Interviewer: The target is oligoendopeptidase F from Staphylococcus, possibly a single domain: MGLNNIFKDDEAFEAAFKEVENELGKEEQFKGHIGDSAETLYNALELEDTLGTKLEKYNVYAHLKQDQDTTNDKYTGMESRAHQLIIKFSSAWSFLVPEIYKLMKIKFNHL

The starting antibody Fv, numbered sequentially along each chain, is: VH: EVKLVESGPELKKPGETVKISCKASGFNFRFFPINWVKQAPGKGLKWMGWILVALGKPTYADDFKGRFAFSLETSASTAYLQINNLKNEDTATYFCARQPIDDPVMDYWGQGTTLTVSS VL: DIVMTQAPATLSVTPGDRVSLSCRASQSVDNDRYWYQQKSHESPRLLLKYNSQLASGIPSRFSGSGSGSDFTLTINSVEPEDVGMYYCQNQYGLTVTFGGGTKLEIK

Backbone model:
Amino acid sequence: MGLNNIFKDDEAFEAAFKEVENELGKEEQFKGHIGDSAETLYNALELEDTLGTKLEKYNVYAHLKQDQDTTNDKYTGMESRAHQLIIKFSSAWSFLVPEIYKLMKIKFNHL
Amino acid sequence: EVKLVESGPELKKPGETVKISCKASGFNFRFFPINWVKQAPGKGLKWMGWILVALGKPTYADDFKGRFAFSLETSASTAYLQINNLKNEDTATYFCARQPIDDPVMDYWGQGTTLTVSS
Amino acid sequence: DIVMTQAPATLSVTPGDRVSLSCRASQSVDNDRYWYQQKSHESPRLLLKYNSQLASGIPSRFSGSGSGSDFTLTINSVEPEDVGMYYCQNQYGLTVTFGGGTKLEIK
Repeated sequence: MGLNNIFKDDEAFEAAFKEVENELGKEEQFKGHIGDSAETLYNALELEDTLGTKLEKYNVYAHLKQDQDTTNDKYTGMESRAHQLIIKFSSAWSFLVPEIYKLMKIKFNHL
Repeated sequence: EVKLVESGPELKKPGETVKISCKASGFNFRFFPINWVKQAPGKGLKWMGWILVALGKPTYADDFKGRFAFSLETSASTAYLQINNLKNEDTATYFCARQPIDDPVMDYWGQGTTLTVSS
Repeated sequence: DIVMTQAPATLSVTPGDRVSLSCRASQSVDNDRYWYQQKSHESPRLLLKYNSQLASGIPSRFSGSGSGSDFTLTINSVEPEDVGMYYCQNQYGLTVTFGGGTKLEIK
């Protein structure tokens, strides 16, 4: 229930999806800088959370549309694109945990 | 006015589940890992692990990998400790404690939750 | 894992005494030495961090020292309110370890 609670229609989905695609790359301003200030950490966490939440909505919408019409290749394509964008997002933000650990002064004597 | 307020005492039987809450106020909850510490009656402090609130990422001490789970309700500034399949040796006071993101210490502690597990 | 050993298990003292509580790590530790106080029926309280830095609000009669695997909490002139348990702590990698504790009591 409530596909309209996520997006009004497929075109609203596509517009919002494109917004997030355009925002990938903004994480570059934080790489190497997580420990610079509380403000820098806060802004990185907020952007990561905002984009992650939007991507989850895309995945839910595409999956529910596919469930309603299992024969429509458009919705299989939407679900595939949402998954690919989630992978790109995860790769782009992979610096975050290591830099937080460095800020926490966690010492690793592995090598 | 930093405060950590834990849920009240629990009396349980072996095999049951308990969920202890730790409600934070007076600071930005997302910036501070929350540690959990066990103290059995008459015994010392034993670190159970922490949760990175910012990422919802728990880390468990070796002795607490299994029946123990840390979780969050970030909108309520609350951390949770769940213990499944309770055993008599789980009888203890359980503390939550705040850790500054850039300092490996526990600077503010909850009042502790007493758990008694008996047949 | 680092094992933290505290000695003695109990110290009985008179107010005004200078006392030292010992903690030994199973391997050498740098500044990763921390001390907590726990009074009866209370939560622990941070006393010292990085071996010798007093936590906020801690009286100057408390001090820390040590090197290698050994570190010491000293109370220069014990007061009656100092009765309680004292725990040392270390962090190594993702692991936090406490000592077994030393009980401080008044004769």

What is the site like?

Designer: It is mostly helical. Target L41, Y42, L45, V97, I100, Y101, M104 and F108 offer hydrophobic surface, alongside acidic E46, E48 and D49 and polar N109 and H110. All structures and binding outcomes here come from computation rather than measurement.

Interviewer: The first trial pairs heavy-chain A54->S and I101->V. The CDR-H2 alanine rests against target L45, the CDR-H3 isoleucine against target L103 and M104. What happens?

Designer: It is a large predicted loss, with no reliable pose. Added polarity or reduced hydrophobic bulk could be responsible, but the mutations cannot be separated.

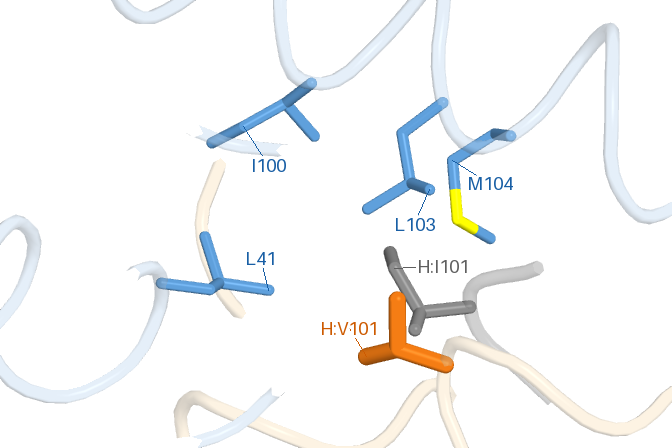
Heavy-chain I101->V by target L41, I100, L103 and M104, with the old side chain gray, the new orange and target residues blue. Here and below, any dashes link polar atoms that lie close in one sampled model; the text goes by what most predictions agree on, which may be fewer bonds.

Interviewer: What about light-chain G93->P? This CDR-L3 glycine hydrogen-bonds to target K107, backbone to backbone.

Designer: It ranks far worse, and its placement is uncertain. Proline lacks an amide hydrogen and restricts the backbone, which may disrupt that pairing.

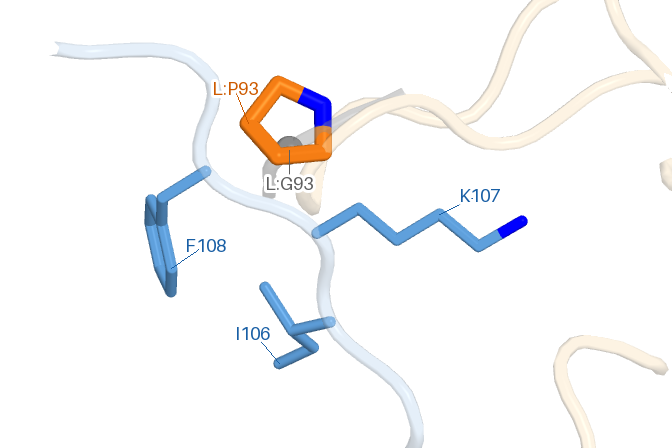
Light-chain G93->P, overlaid on the earlier pose, by target I106, K107 and F108.

Interviewer: Next are heavy-chain F31->H and light-chain Q91->V. The CDR-H1 phenylalanine contacts target L41 and Y42, while the CDR-L3 glutamine grazes target M104, K105 and I106.

Designer: The pair outperforms in silico and becomes the incumbent. Histidine keeps Y42 and valine meets target F108, although light-chain polar bonds to target K105 and K107 disappear. New hydrophobic packing may help, but neither mutation is isolated.

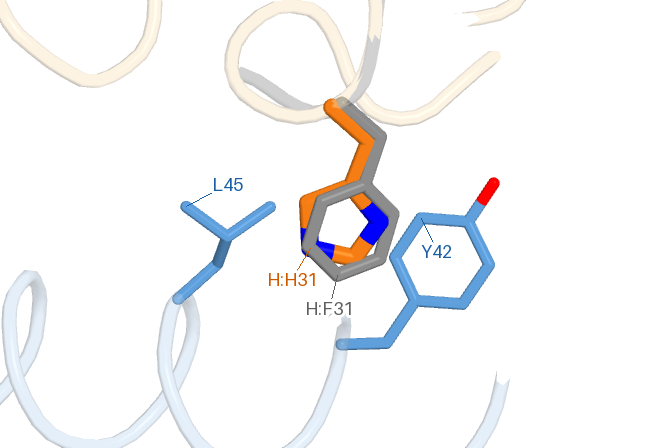
Heavy-chain F31->H by target Y42 and L45, with the old binder overlaid on the new pose.

Interviewer: And heavy-chain L55->Y in CDR-H2? The leucine now only brushes target E48, L96, V97 and I100.

Designer: That gives a predicted gain and is carried forward. Tyrosine lies against target L45, E48 and V97 and hydrogen-bonds to E48. A ring with a polar tip probably suits this border between hydrophobic and acidic surface.

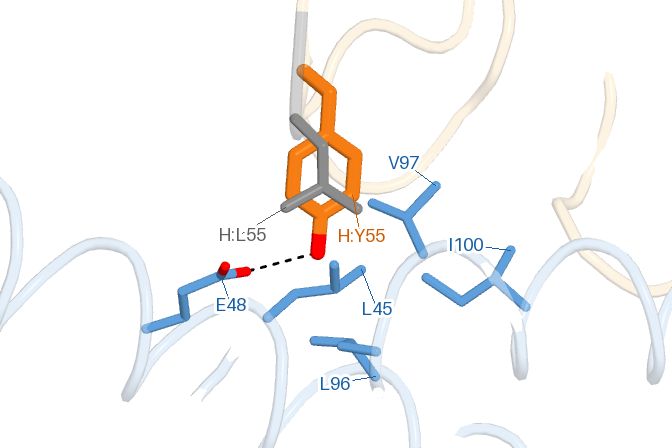
Heavy-chain L55->Y by target L45, E48, L96, V97 and I100.

Interviewer: Suppose heavy-chain Y55->L gives up those contacts, together with R30->K in CDR-H1, where arginine forms a salt bridge with target D49.

Designer: The variant is expected to be a much weaker binder. Lysine retains the bridge but packs less, and leucine loses L45 and E48. The reversion probably contributes, while lysine's share is unclear.

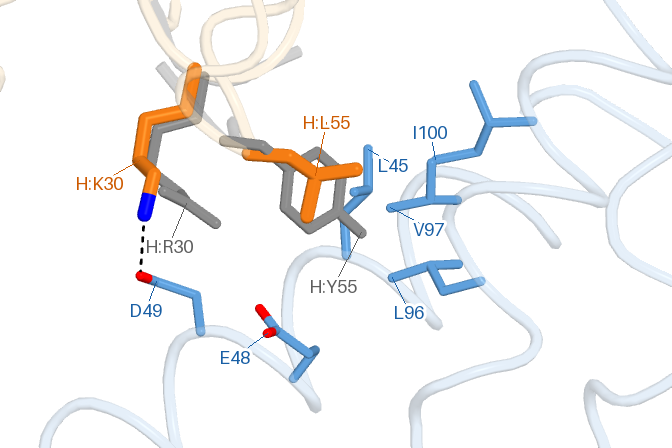
Heavy-chain Y55->L and R30->K by target L45, E48, D49, L96, V97 and I100.

Interviewer: How do heavy-chain P33->L and P100->R fare? The first proline, in CDR-H1, skims target M104. The second, in CDR-H3, has no lasting contact.

Designer: They rank better, and both join the incumbent. Leucine still skims M104, and arginine only brushes target A38 and Y42. Light-chain N31 gains a hydrogen bond to target N109, while light-chain D30 loses one to target H110. These contacts explain little, though replacing prolines may let the loops settle differently.

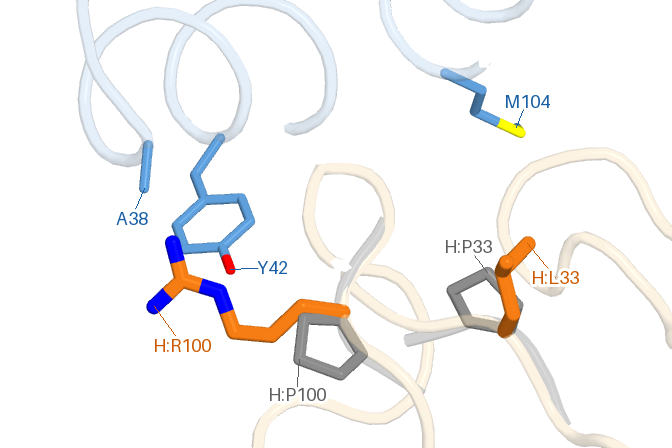
Heavy-chain P33->L and P100->R by target A38, Y42 and M104.

Interviewer: Now take heavy-chain Y55->F with light-chain G93->D. The tyrosine covers target L45, V97 and I100 and bonds to E48. The glycine has a backbone hydrogen bond with target N109.

Designer: This underperforms in silico. Aspartate preserves the backbone bond, and phenylalanine keeps the hydrophobic contacts but loses E48. The missing hydroxyl is a plausible cause, though aspartate may also matter.

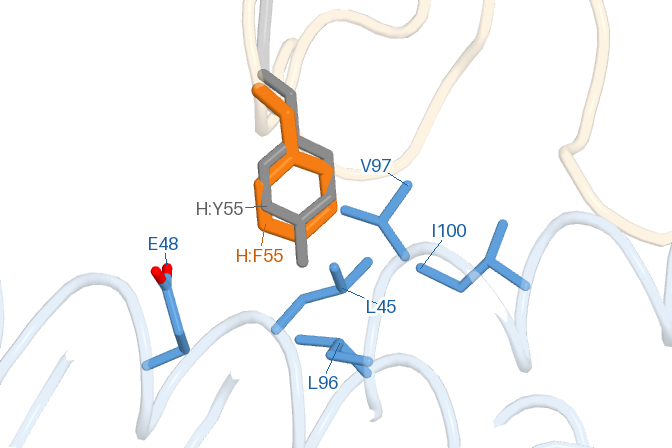
Heavy-chain Y55->F by target L45, E48, L96, V97 and I100.

Interviewer: What of light-chain Y92->S in CDR-L3, whose ring only grazes target N109?

Designer: It ranks about level, so the incumbent stays. Serine grazes N109 too, suggesting the ring contributes little.

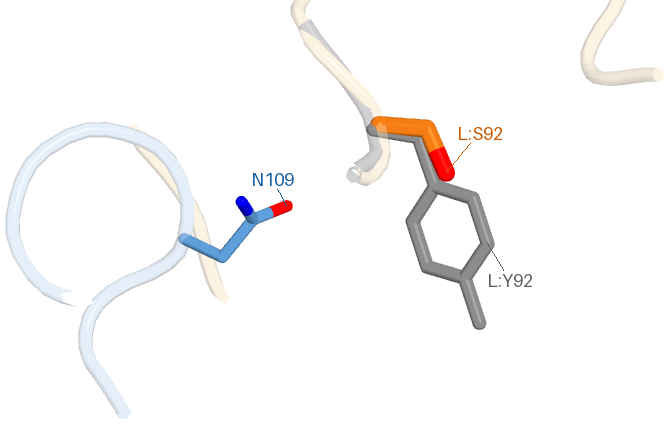
Light-chain Y92->S by target N109.

Interviewer: Heavy-chain L52->V changes a CDR-H2 residue that leans on target Y101.

Designer: The result is a predicted loss. Valine makes no persistent contact, and heavy-chain Y55 loses target E48. Leucine's reach may both cover the target ring and help position the loop.

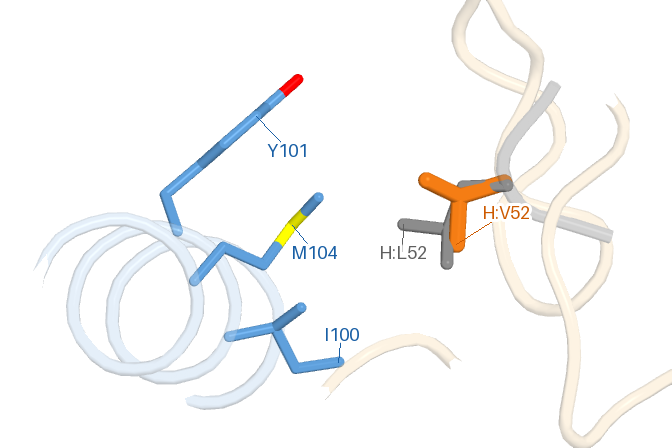
Heavy-chain L52->V by target I100, Y101 and M104.

Interviewer: What does heavy-chain Y55->L do alone, replacing the ring against target L45, E48, V97 and I100?

Designer: It ranks worse. Leucine packs only against target L96 and cannot hydrogen-bond to E48, supporting the idea that tyrosine's size and polar tip fit here.

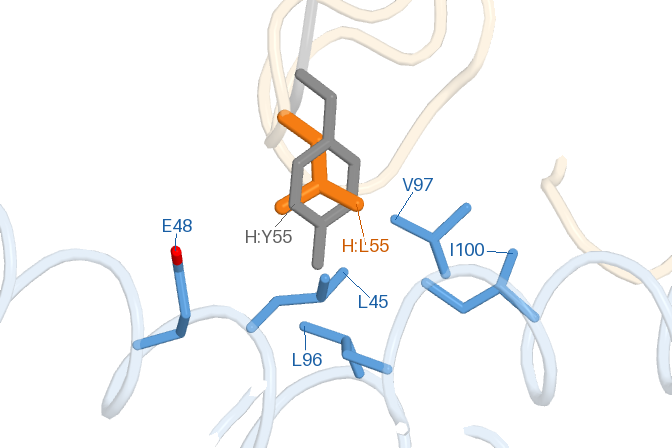
Heavy-chain Y55->L by target L45, E48, L96, V97 and I100.

Interviewer: Consider heavy-chain P104->Y, where the CDR-H3 proline sits against target F108.

Designer: That brings a large predicted loss. Tyrosine touches both F108 and target K107, so missing contact at this position is not the explanation. Proline may hold a useful loop shape.

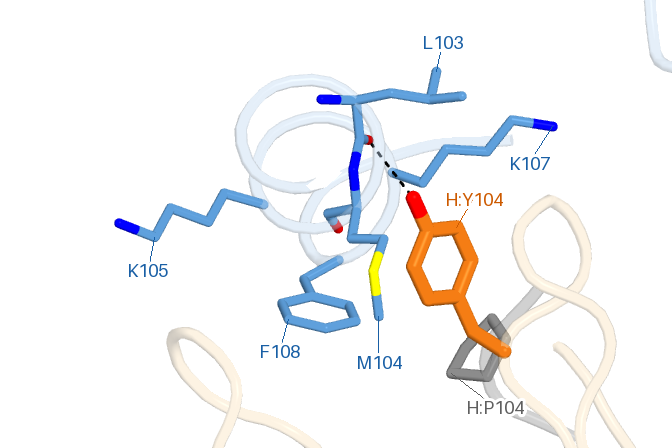
Heavy-chain P104->Y by target L103, M104, K105, K107 and F108.

Interviewer: And its neighbor, heavy-chain D103->G? The aspartate has just a glancing contact with target F108.

Designer: The prediction is essentially unchanged, and the mutation is not kept. Glycine brushes target K107 and F108, so the carboxylate seems dispensable.

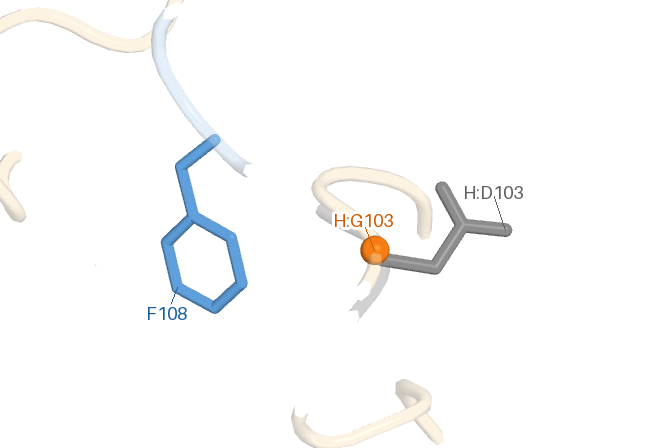
Heavy-chain D103->G by target F108.

Interviewer: With heavy-chain R30->Y, a ring replaces the arginine paired with target D49.

Designer: It underperforms badly in silico. The new tyrosine contacts target L45, E48 and D49 and hydrogen-bonds to E48, but the salt bridge is gone and heavy-chain Y55 loses L45 and E48. The two tyrosines apparently compete for one patch.

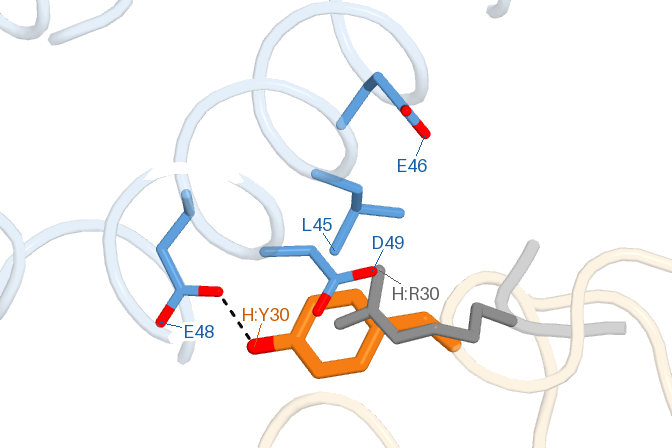
Heavy-chain R30->Y by target L45, E46, E48 and D49.

Interviewer: What about heavy-chain F32->L with D103->N? The CDR-H1 phenylalanine lightly touches target Y42, as the aspartate does target F108.

Designer: Together they rank far worse. Leucine has no stable contact, and asparagine still grazes F108. Since position 103 tolerates glycine, the phenylalanine may be supporting its loop, but this trial cannot establish that.

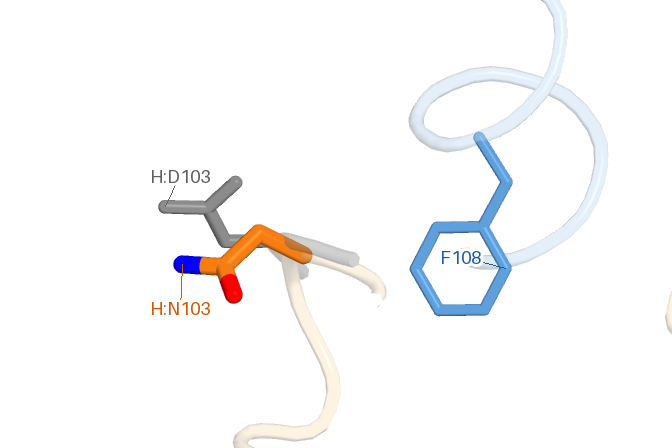
Heavy-chain D103->N by target F108.

Interviewer: Light-chain D32->N alters a CDR-L1 residue hydrogen-bonded to target H110.

Designer: There is no clear predicted change, and the incumbent remains. Asparagine bonds to the backbone of target F108 instead, perhaps an even exchange. The bond from light-chain N31 to target N109 vanishes, as in the other level trials, so it seems inessential.

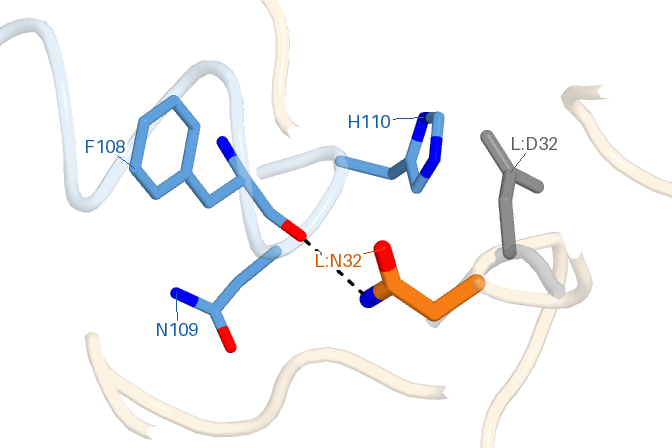
Light-chain D32->N by target F108, N109 and H110.

Interviewer: How about heavy-chain L52->Y and I101->Y? The leucine contacts target Y101, and the isoleucine target L41 and M104.

Designer: This design is expected to be a far weaker binder. The ring at 52 reaches target I100 and Y101, but the ring at 101 loses M104, and heavy-chain Y55 loses target L45 and E48. Crowding is plausible, from either mutation or both.

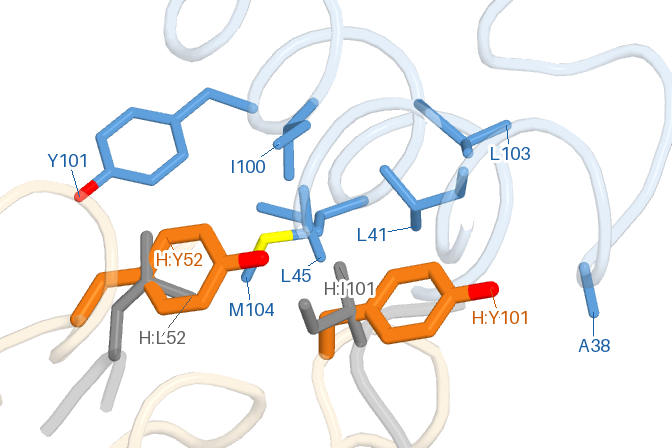
Heavy-chain I101->Y and L52->Y by target A38, L41, L45, I100, Y101, L103 and M104.

Interviewer: Which design ranks best overall?

Designer: The one carrying heavy-chain F31->H, P33->L, L55->Y and P100->R with light-chain Q91->V. It shows a large predicted gain over the start, with a confidently modelled interface.

Its sequence is: VH: EVKLVESGPELKKPGETVKISCKASGFNFRHFLINWVKQAPGKGLKWMGWILVAYGKPTYADDFKGRFAFSLETSASTAYLQINNLKNEDTATYFCARQRIDDPVMDYWGQGTTLTVSS VL: DIVMTQAPATLSVTPGDRVSLSCRASQSVDNDRYWYQQKSHESPRLLLKYNSQLASGIPSRFSGSGSGSDFTLTINSVEPEDVGMYYCQNVYGLTVTFGGGTKLEIK

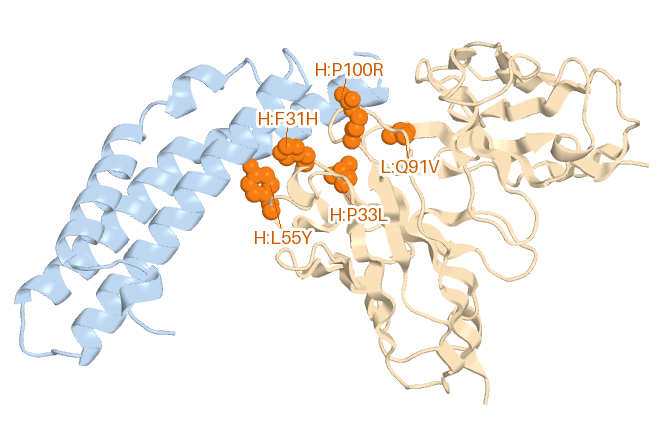
The final complex, with the target pale blue, the binder pale orange and side chains differing from the start as orange spheres.

Interviewer: So what does this target want from a binder?

Designer: At the acidic edge, the predictions favor heavy-chain R30 pairing with target D49, and a tyrosine at heavy-chain 55 that covers target L45, V97 and I100 while bonding to E48. Heavy-chain H31 adds a hydrogen bond to target E46.

Across the hydrophobic surface, they favor medium aliphatic side chains: heavy-chain L52 on target Y101, and heavy-chain I101 on target L41 and M104. Target F108 is surrounded by heavy-chain W50 and P104 and light-chain V91 and L94. Light-chain 92 and 32 and heavy-chain 103 tolerate at least one substitution each.

The predictions disfavor proline at light-chain 93, tyrosine at heavy-chain 30 or 104, valine at heavy-chain 52 and leucine at heavy-chain 55. Extra contact from a larger ring is no guarantee of a predicted gain, especially when heavy-chain Y55 loses its hold on the target.